Client: The target is 5-hydroxyisourate hydrolase from Dikarya, and the binder is a minibinder.

Target sequence: MSQPSSASQRLETITAHMATTPAEKPPVTCHVLDTTIGRPASDIKCTLLQFPEGKLGIEATADELATGTTNQDGRVTSWSGEKLKLQDGAVYKIRFEVEEYFKRSGQETFFPFVEITFRVRSTQEHYHVPLLLAGWSYSTYRGS

Starting binder: GILVFEFDGVEIEVTEVDESESALLAKVVVNDERYRVLVTRDEDDRYVIFVLNENDVLVRVYQ

Consultant: All structures and outcomes here come from computational prediction, with no experimental check.

Client: What does F50Y do?

Consultant: Predicted binding is essentially unchanged. In the binder's fifth strand, Phe50 lies against the target's Leu33, Leu132 and Tyr141. Tyrosine keeps those contacts and adds a hydrogen bond to Tyr141, but to no net benefit, so the starting design remains the running best.

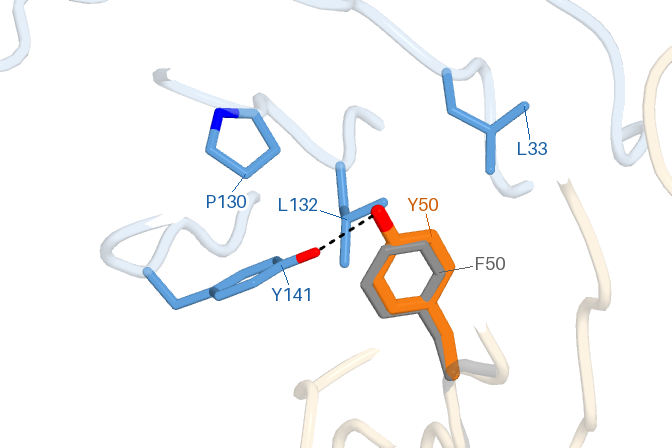
F50Y beside target Leu33, Pro130, Leu132 and Tyr141, with the old side chain gray, the new one orange and the target's residues blue. These views use one predicted model apiece and draw its polar contacts as dashes; the description keeps to bonds found in a majority of the models.

Client: And S22D?

Consultant: This variant is predicted to bind more weakly. The binder's loop residue Ser22 touches the target's Pro40 and hydrogen-bonds to its Asp73. With aspartate there is no reliable placement of the binder, plausibly because two negative charges would face each other.

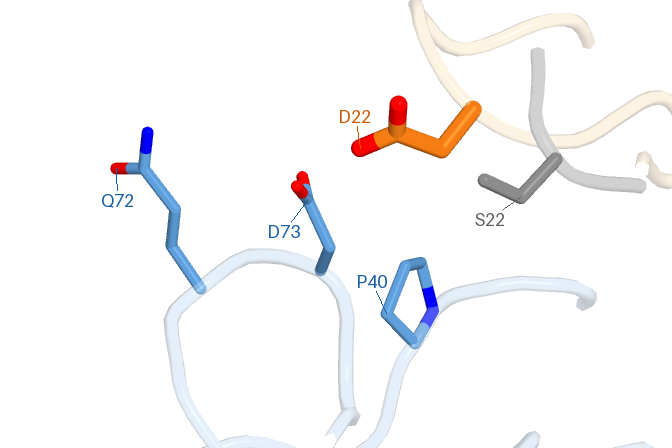
S22D near target Pro40, Gln72 and Asp73.

Client: What about E21Y, next door?

Consultant: Modelled affinity stays about level. Binder Glu21 forms a salt bridge with target Arg39. Tyrosine instead rests against Arg39, Thr15 and Ala16, while its backbone hydrogen-bonds to those of Ala16 and His17. The exchange appears to be an even one.

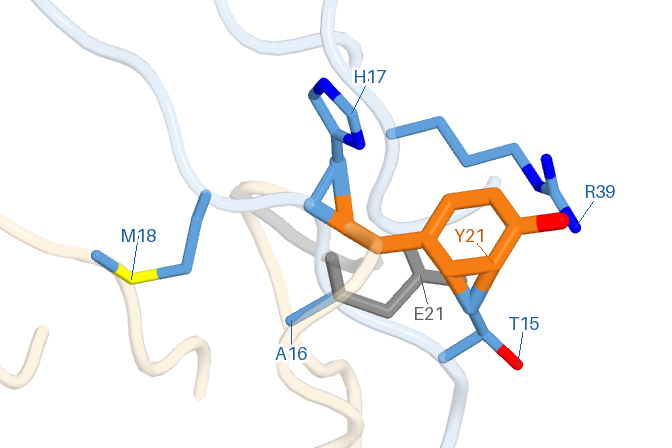
E21Y with target Thr15, Ala16, His17, Met18 and Arg39.

Client: How does E19D fare?

Consultant: It makes no real difference to predicted binding. Glu19, in the binder's second strand, only grazes target Ile14. The shorter aspartate keeps the charge and makes a backbone hydrogen bond to target His17, which evidently adds little.

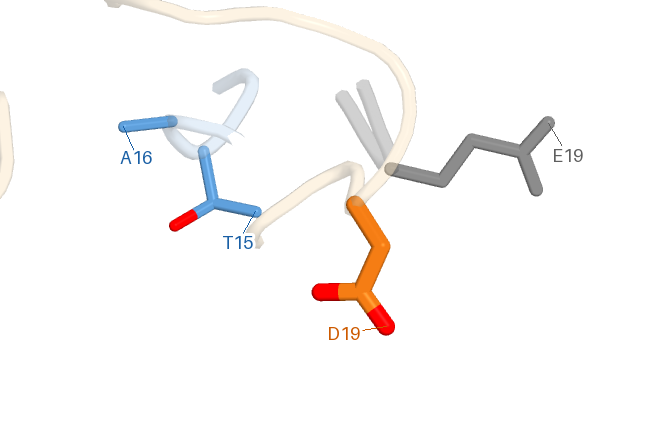
E19D near target Thr15 and Ala16.

Client: What happens with F50I?

Consultant: The variant is expected to bind about as tightly as the running best. Isoleucine still reaches the target's Leu132 and Tyr141, but not Leu33. The binder shifts, losing Glu21's salt bridge and Ser22's contact with target Pro40, while its Gln63 gains a hydrogen bond to the backbone of target Arg142. An aromatic ring seems optional here.

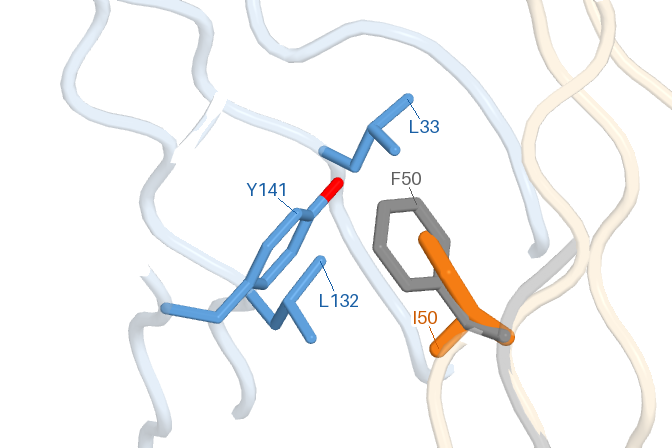
F50I beside target Leu33, Leu132 and Tyr141.

Client: And L25I?

Consultant: It is predicted to bind far more weakly. Leu25, in the binder's third strand, sits against target Gly38, and the isoleucine variant has no dependable docked position. Glycine leaves the backbone exposed, so the fit may be sensitive to where the binder's side chain branches.

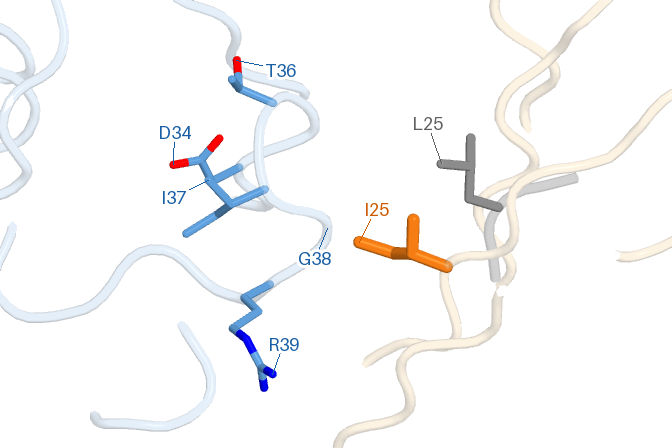
L25I with target Asp34, Thr36, Ile37, Gly38 and Arg39.

Client: What does L25F give?

Consultant: Weaker predicted binding, again with an uncertain placement. The ring may be too bulky for the spot leucine occupies over target Gly38. Being hydrophobic is apparently not enough.

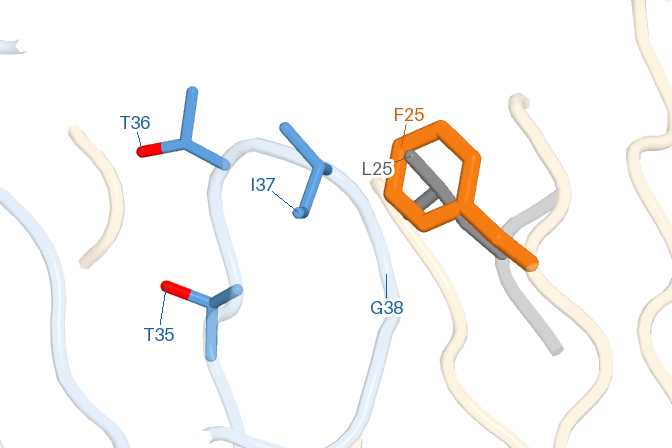
L25F with target Thr35, Thr36, Ile37 and Gly38.

Client: How about S20D?

Consultant: Computed affinity hardly moves. The binder's loop residue Ser20 merely brushes target Ile14, and aspartate finds no lasting partner, which probably explains why the charge is tolerated.

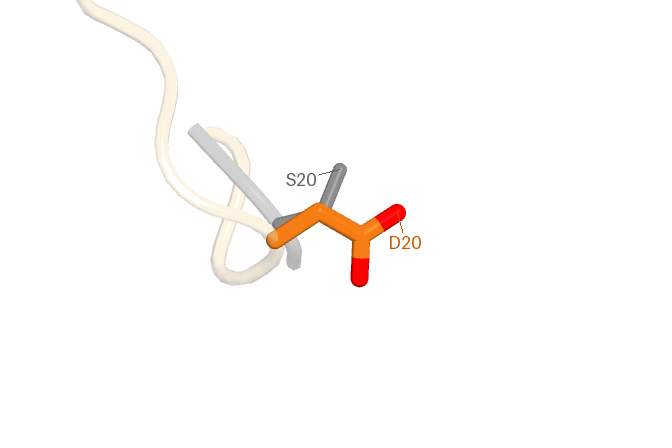
S20D, with no target residue close enough to draw.

Client: What comes of A23V?

Consultant: This one is predicted to bind more tightly and becomes the running best. Ala23, in a binder loop, only skims the target's Leu33, Gly38 and Arg39, whereas valine settles against Gly38, Arg39 and Pro40. The binder shifts, so its Ser22 leaves Pro40 and its Thr40 leaves Leu33. The added nonpolar bulk likely fills space that alanine leaves open.

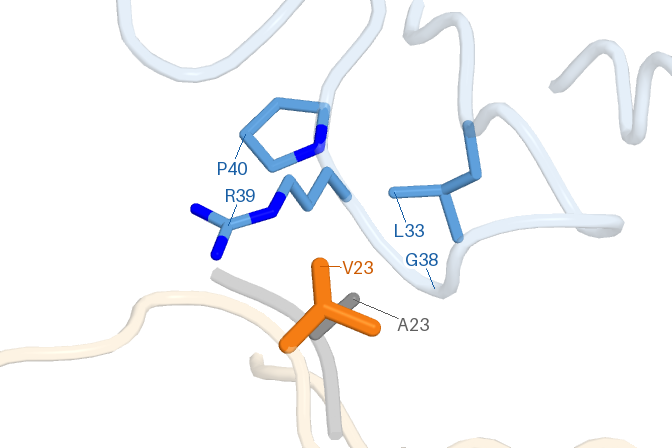
A23V beside target Leu33, Gly38, Arg39 and Pro40.

Client: With Val23 in place, what does N55T do?

Consultant: The prediction is for much weaker binding. The binder's loop residue Asn55 has only a glancing contact with target Ser137, yet with threonine no trustworthy complex emerges. That contact doesn't explain the drop. Asparagine can adopt backbone angles that threonine disfavors, so the loop's shape may be responsible.

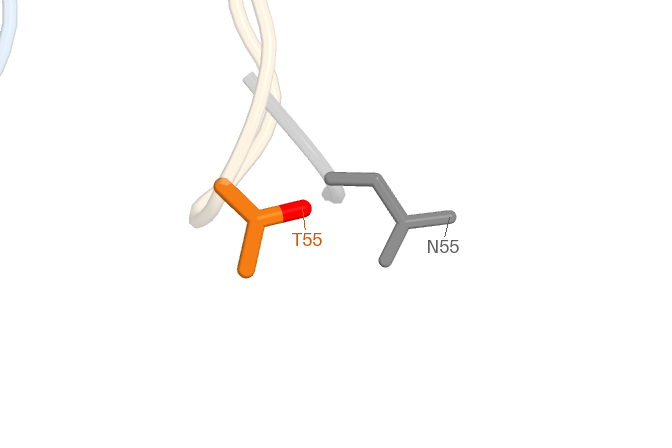
N55T, with the variant laid onto the earlier pose and no target residue close enough to draw.

Client: And F50P?

Consultant: Predicted affinity is about the same. Of phenylalanine's target partners, proline retains only Leu132. Binder Asp56 gains a hydrogen bond to target Ser137, while binder Val23 loses Gly38 and Pro40. Proline usually disrupts strands, and the contacts don't explain this tolerance. Phe50 stays.

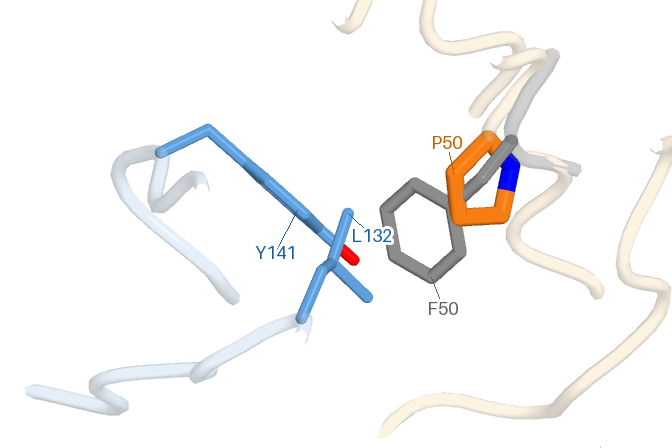
F50P near target Leu132 and Tyr141.

Client: What is the effect of E43L?

Consultant: The variant is expected to bind more weakly. From a binder loop, Glu43 nestles among the target's Lys25, Thr29, His126 and His128, hydrogen-bonding to the threonine and the histidines. Leucine's side chain cannot make those bonds and lies against target Arg75 and Thr77 instead. New contacts elsewhere apparently fail to replace that polar network.

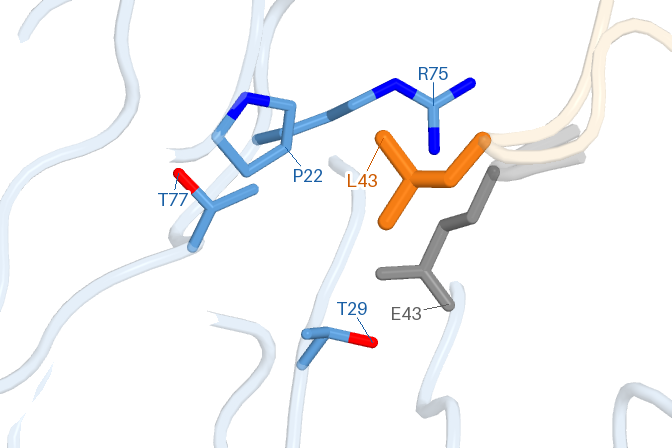
E43L with target Pro22, Thr29, Arg75 and Thr77.

Client: How does V61T compare?

Consultant: It is modelled as binding more weakly. Val61, in the binder's sixth strand, leans on target Tyr141, and so does threonine. Their shapes are similar, which suggests that a hydroxyl suits this aromatic surface less well than a methyl.

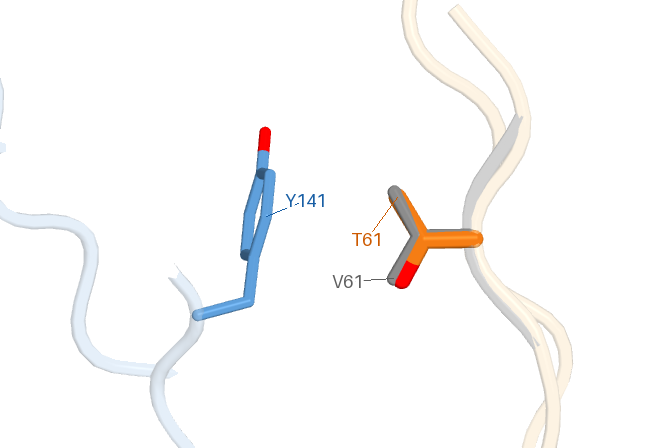
V61T beside target Tyr141.

Client: What about D42A?

Consultant: Predicted binding weakens. Asp42, in the binder's fourth strand, is just within reach of target Arg75. Alanine makes no stable contact, though binder Thr40 now meets target His31. Losing a negative charge near the arginine could matter, but the contacts alone don't settle it.

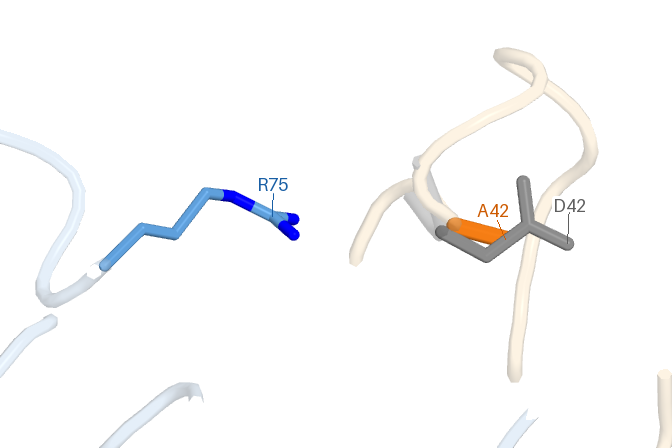
D42A near target Arg75.

Client: What does L25I do now that the binder carries Val23?

Consultant: It is predicted to bind more weakly than the running best. This time isoleucine does rest on target Gly38, as leucine does, and the binder's Glu11 and Thr15 pick up contacts near the target's N-terminus. The contacts show no obvious cause, but leucine's shape is preferred in both backgrounds.

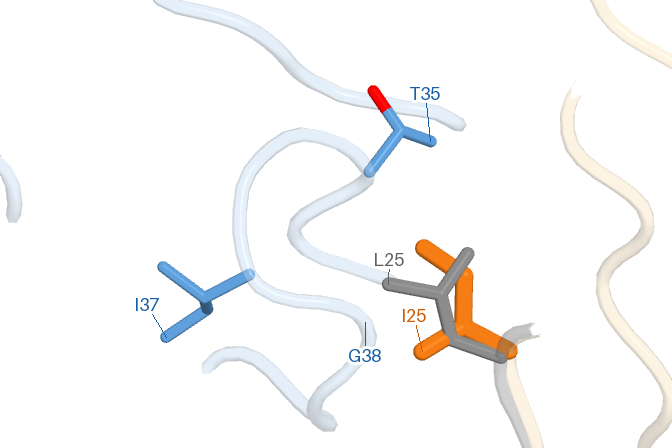
L25I with target Thr35, Ile37 and Gly38.

Client: And D56G?

Consultant: Tighter binding is predicted, making this the running best. The binder's loop residue Asp56 lightly touches the target's Ala134, Ser137 and Ser139, and glycine only grazes the serines. Nearby, however, binder Asn55 gains a backbone hydrogen bond to Ser137, and binder Leu58 gains one to Ser139. Glycine's flexibility may let the loop settle against this target strand.

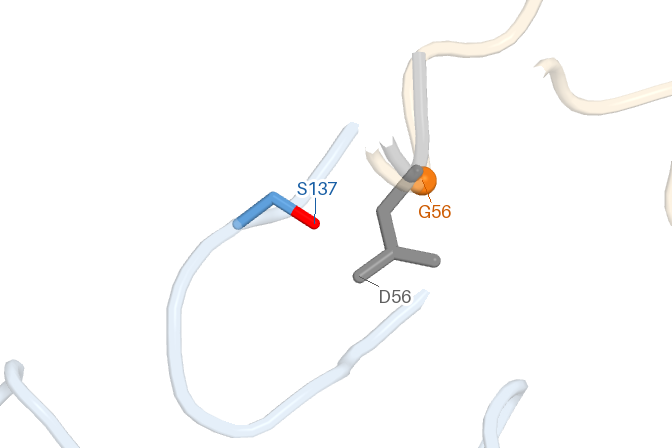
D56G near target Ser137.

Client: On top of that, what does D18T do?

Consultant: The variant is predicted to bind more tightly and takes over as the running best. Asp18, in the binder's second strand, touches target Thr15 and makes a backbone hydrogen bond with it, whereas threonine just brushes target Ile37. The binder shifts, and its Glu21 loses the salt bridge to target Arg39. These changes don't account for the gain, though threonine's preference for strands might contribute.

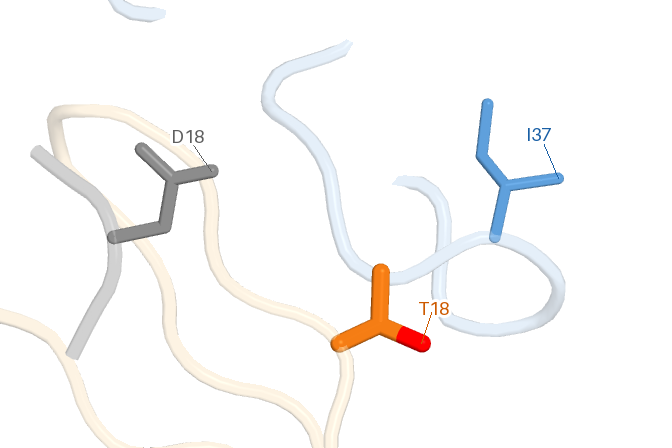
D18T near target Ile37.

Client: How does L3E fare?

Consultant: Expected binding is weaker. Neither leucine nor glutamate at this position in the binder's first strand keeps in contact with the target, so the interface offers no explanation. The substitution may affect the binder's own fold.

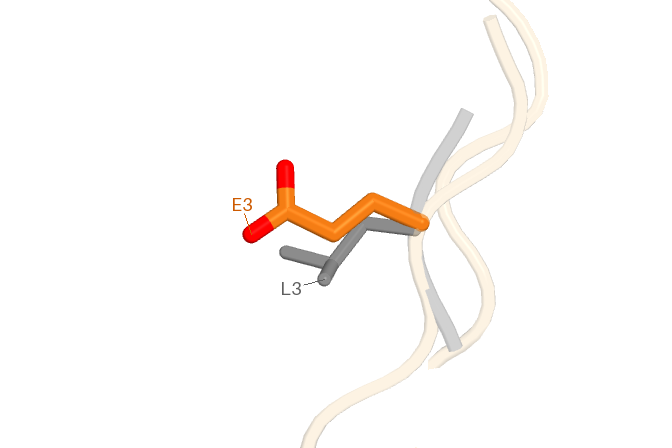
L3E, with no target residue close enough to draw.

Client: And V23N?

Consultant: It is predicted to bind far more weakly. Binder Val23 covers the target's Gly38, Arg39 and Pro40, but asparagine keeps only Pro40. The binder's Arg36 also loses its hydrogen bond to the backbone of target Thr36, and its Leu38 moves from target Thr35 to Leu33. Taken with the alanine comparison, this points to a need for nonpolar bulk.

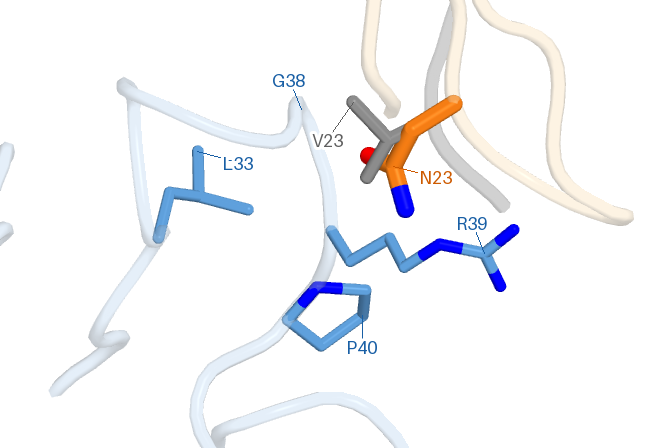
V23N beside target Leu33, Gly38, Arg39 and Pro40.

Client: Which design is best overall?

Consultant: The one carrying D18T/A23V/D56G. It is predicted to bind far more tightly than the starting design, and its interface is modelled with confidence.

Final binder: GILVFEFDGVEIEVTEVTESESVLLAKVVVNDERYRVLVTRDEDDRYVIFVLNENGVLVRVYQ

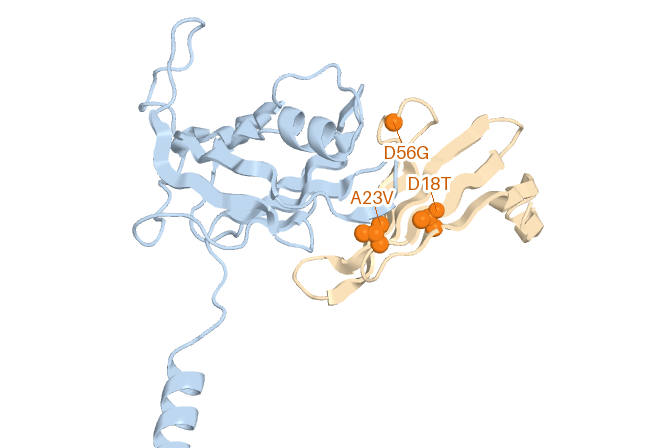
The whole final complex, with the target pale blue, the binder pale orange and the side chains that differ from the start as orange spheres.

Client: So what does this target want from a binder?

Consultant: The predictions favor closely fitting nonpolar side chains over the target's stretch from Ile37 to Pro40, with valine at binder position 23 and leucine at 25. They also favor binder Glu43, which hydrogen-bonds to the target's Thr29, His126 and His128 and pairs with its Lys25, along with the neighboring Asp42.

The target's Leu33, Leu132 and Tyr141 form a hydrophobic patch met by binder Phe50, Leu58 and Val61. Position 50 accepts varied side chains, while 61 prefers valine to its polar counterpart. Asn55 and Gly56 are favored in the binder loop that makes backbone hydrogen bonds to target Ser137 and Ser139. Thr18 and Leu3 are preferred for reasons the contacts leave unclear, and binder positions 19 to 21 tolerate the substitutions tried.

In the binder, the predictions argue against aspartate at 22 facing target Asp73, asparagine at 23, isoleucine or phenylalanine at 25, threonine at 55 or 61, and removing the acidic side chain at 42 or 43.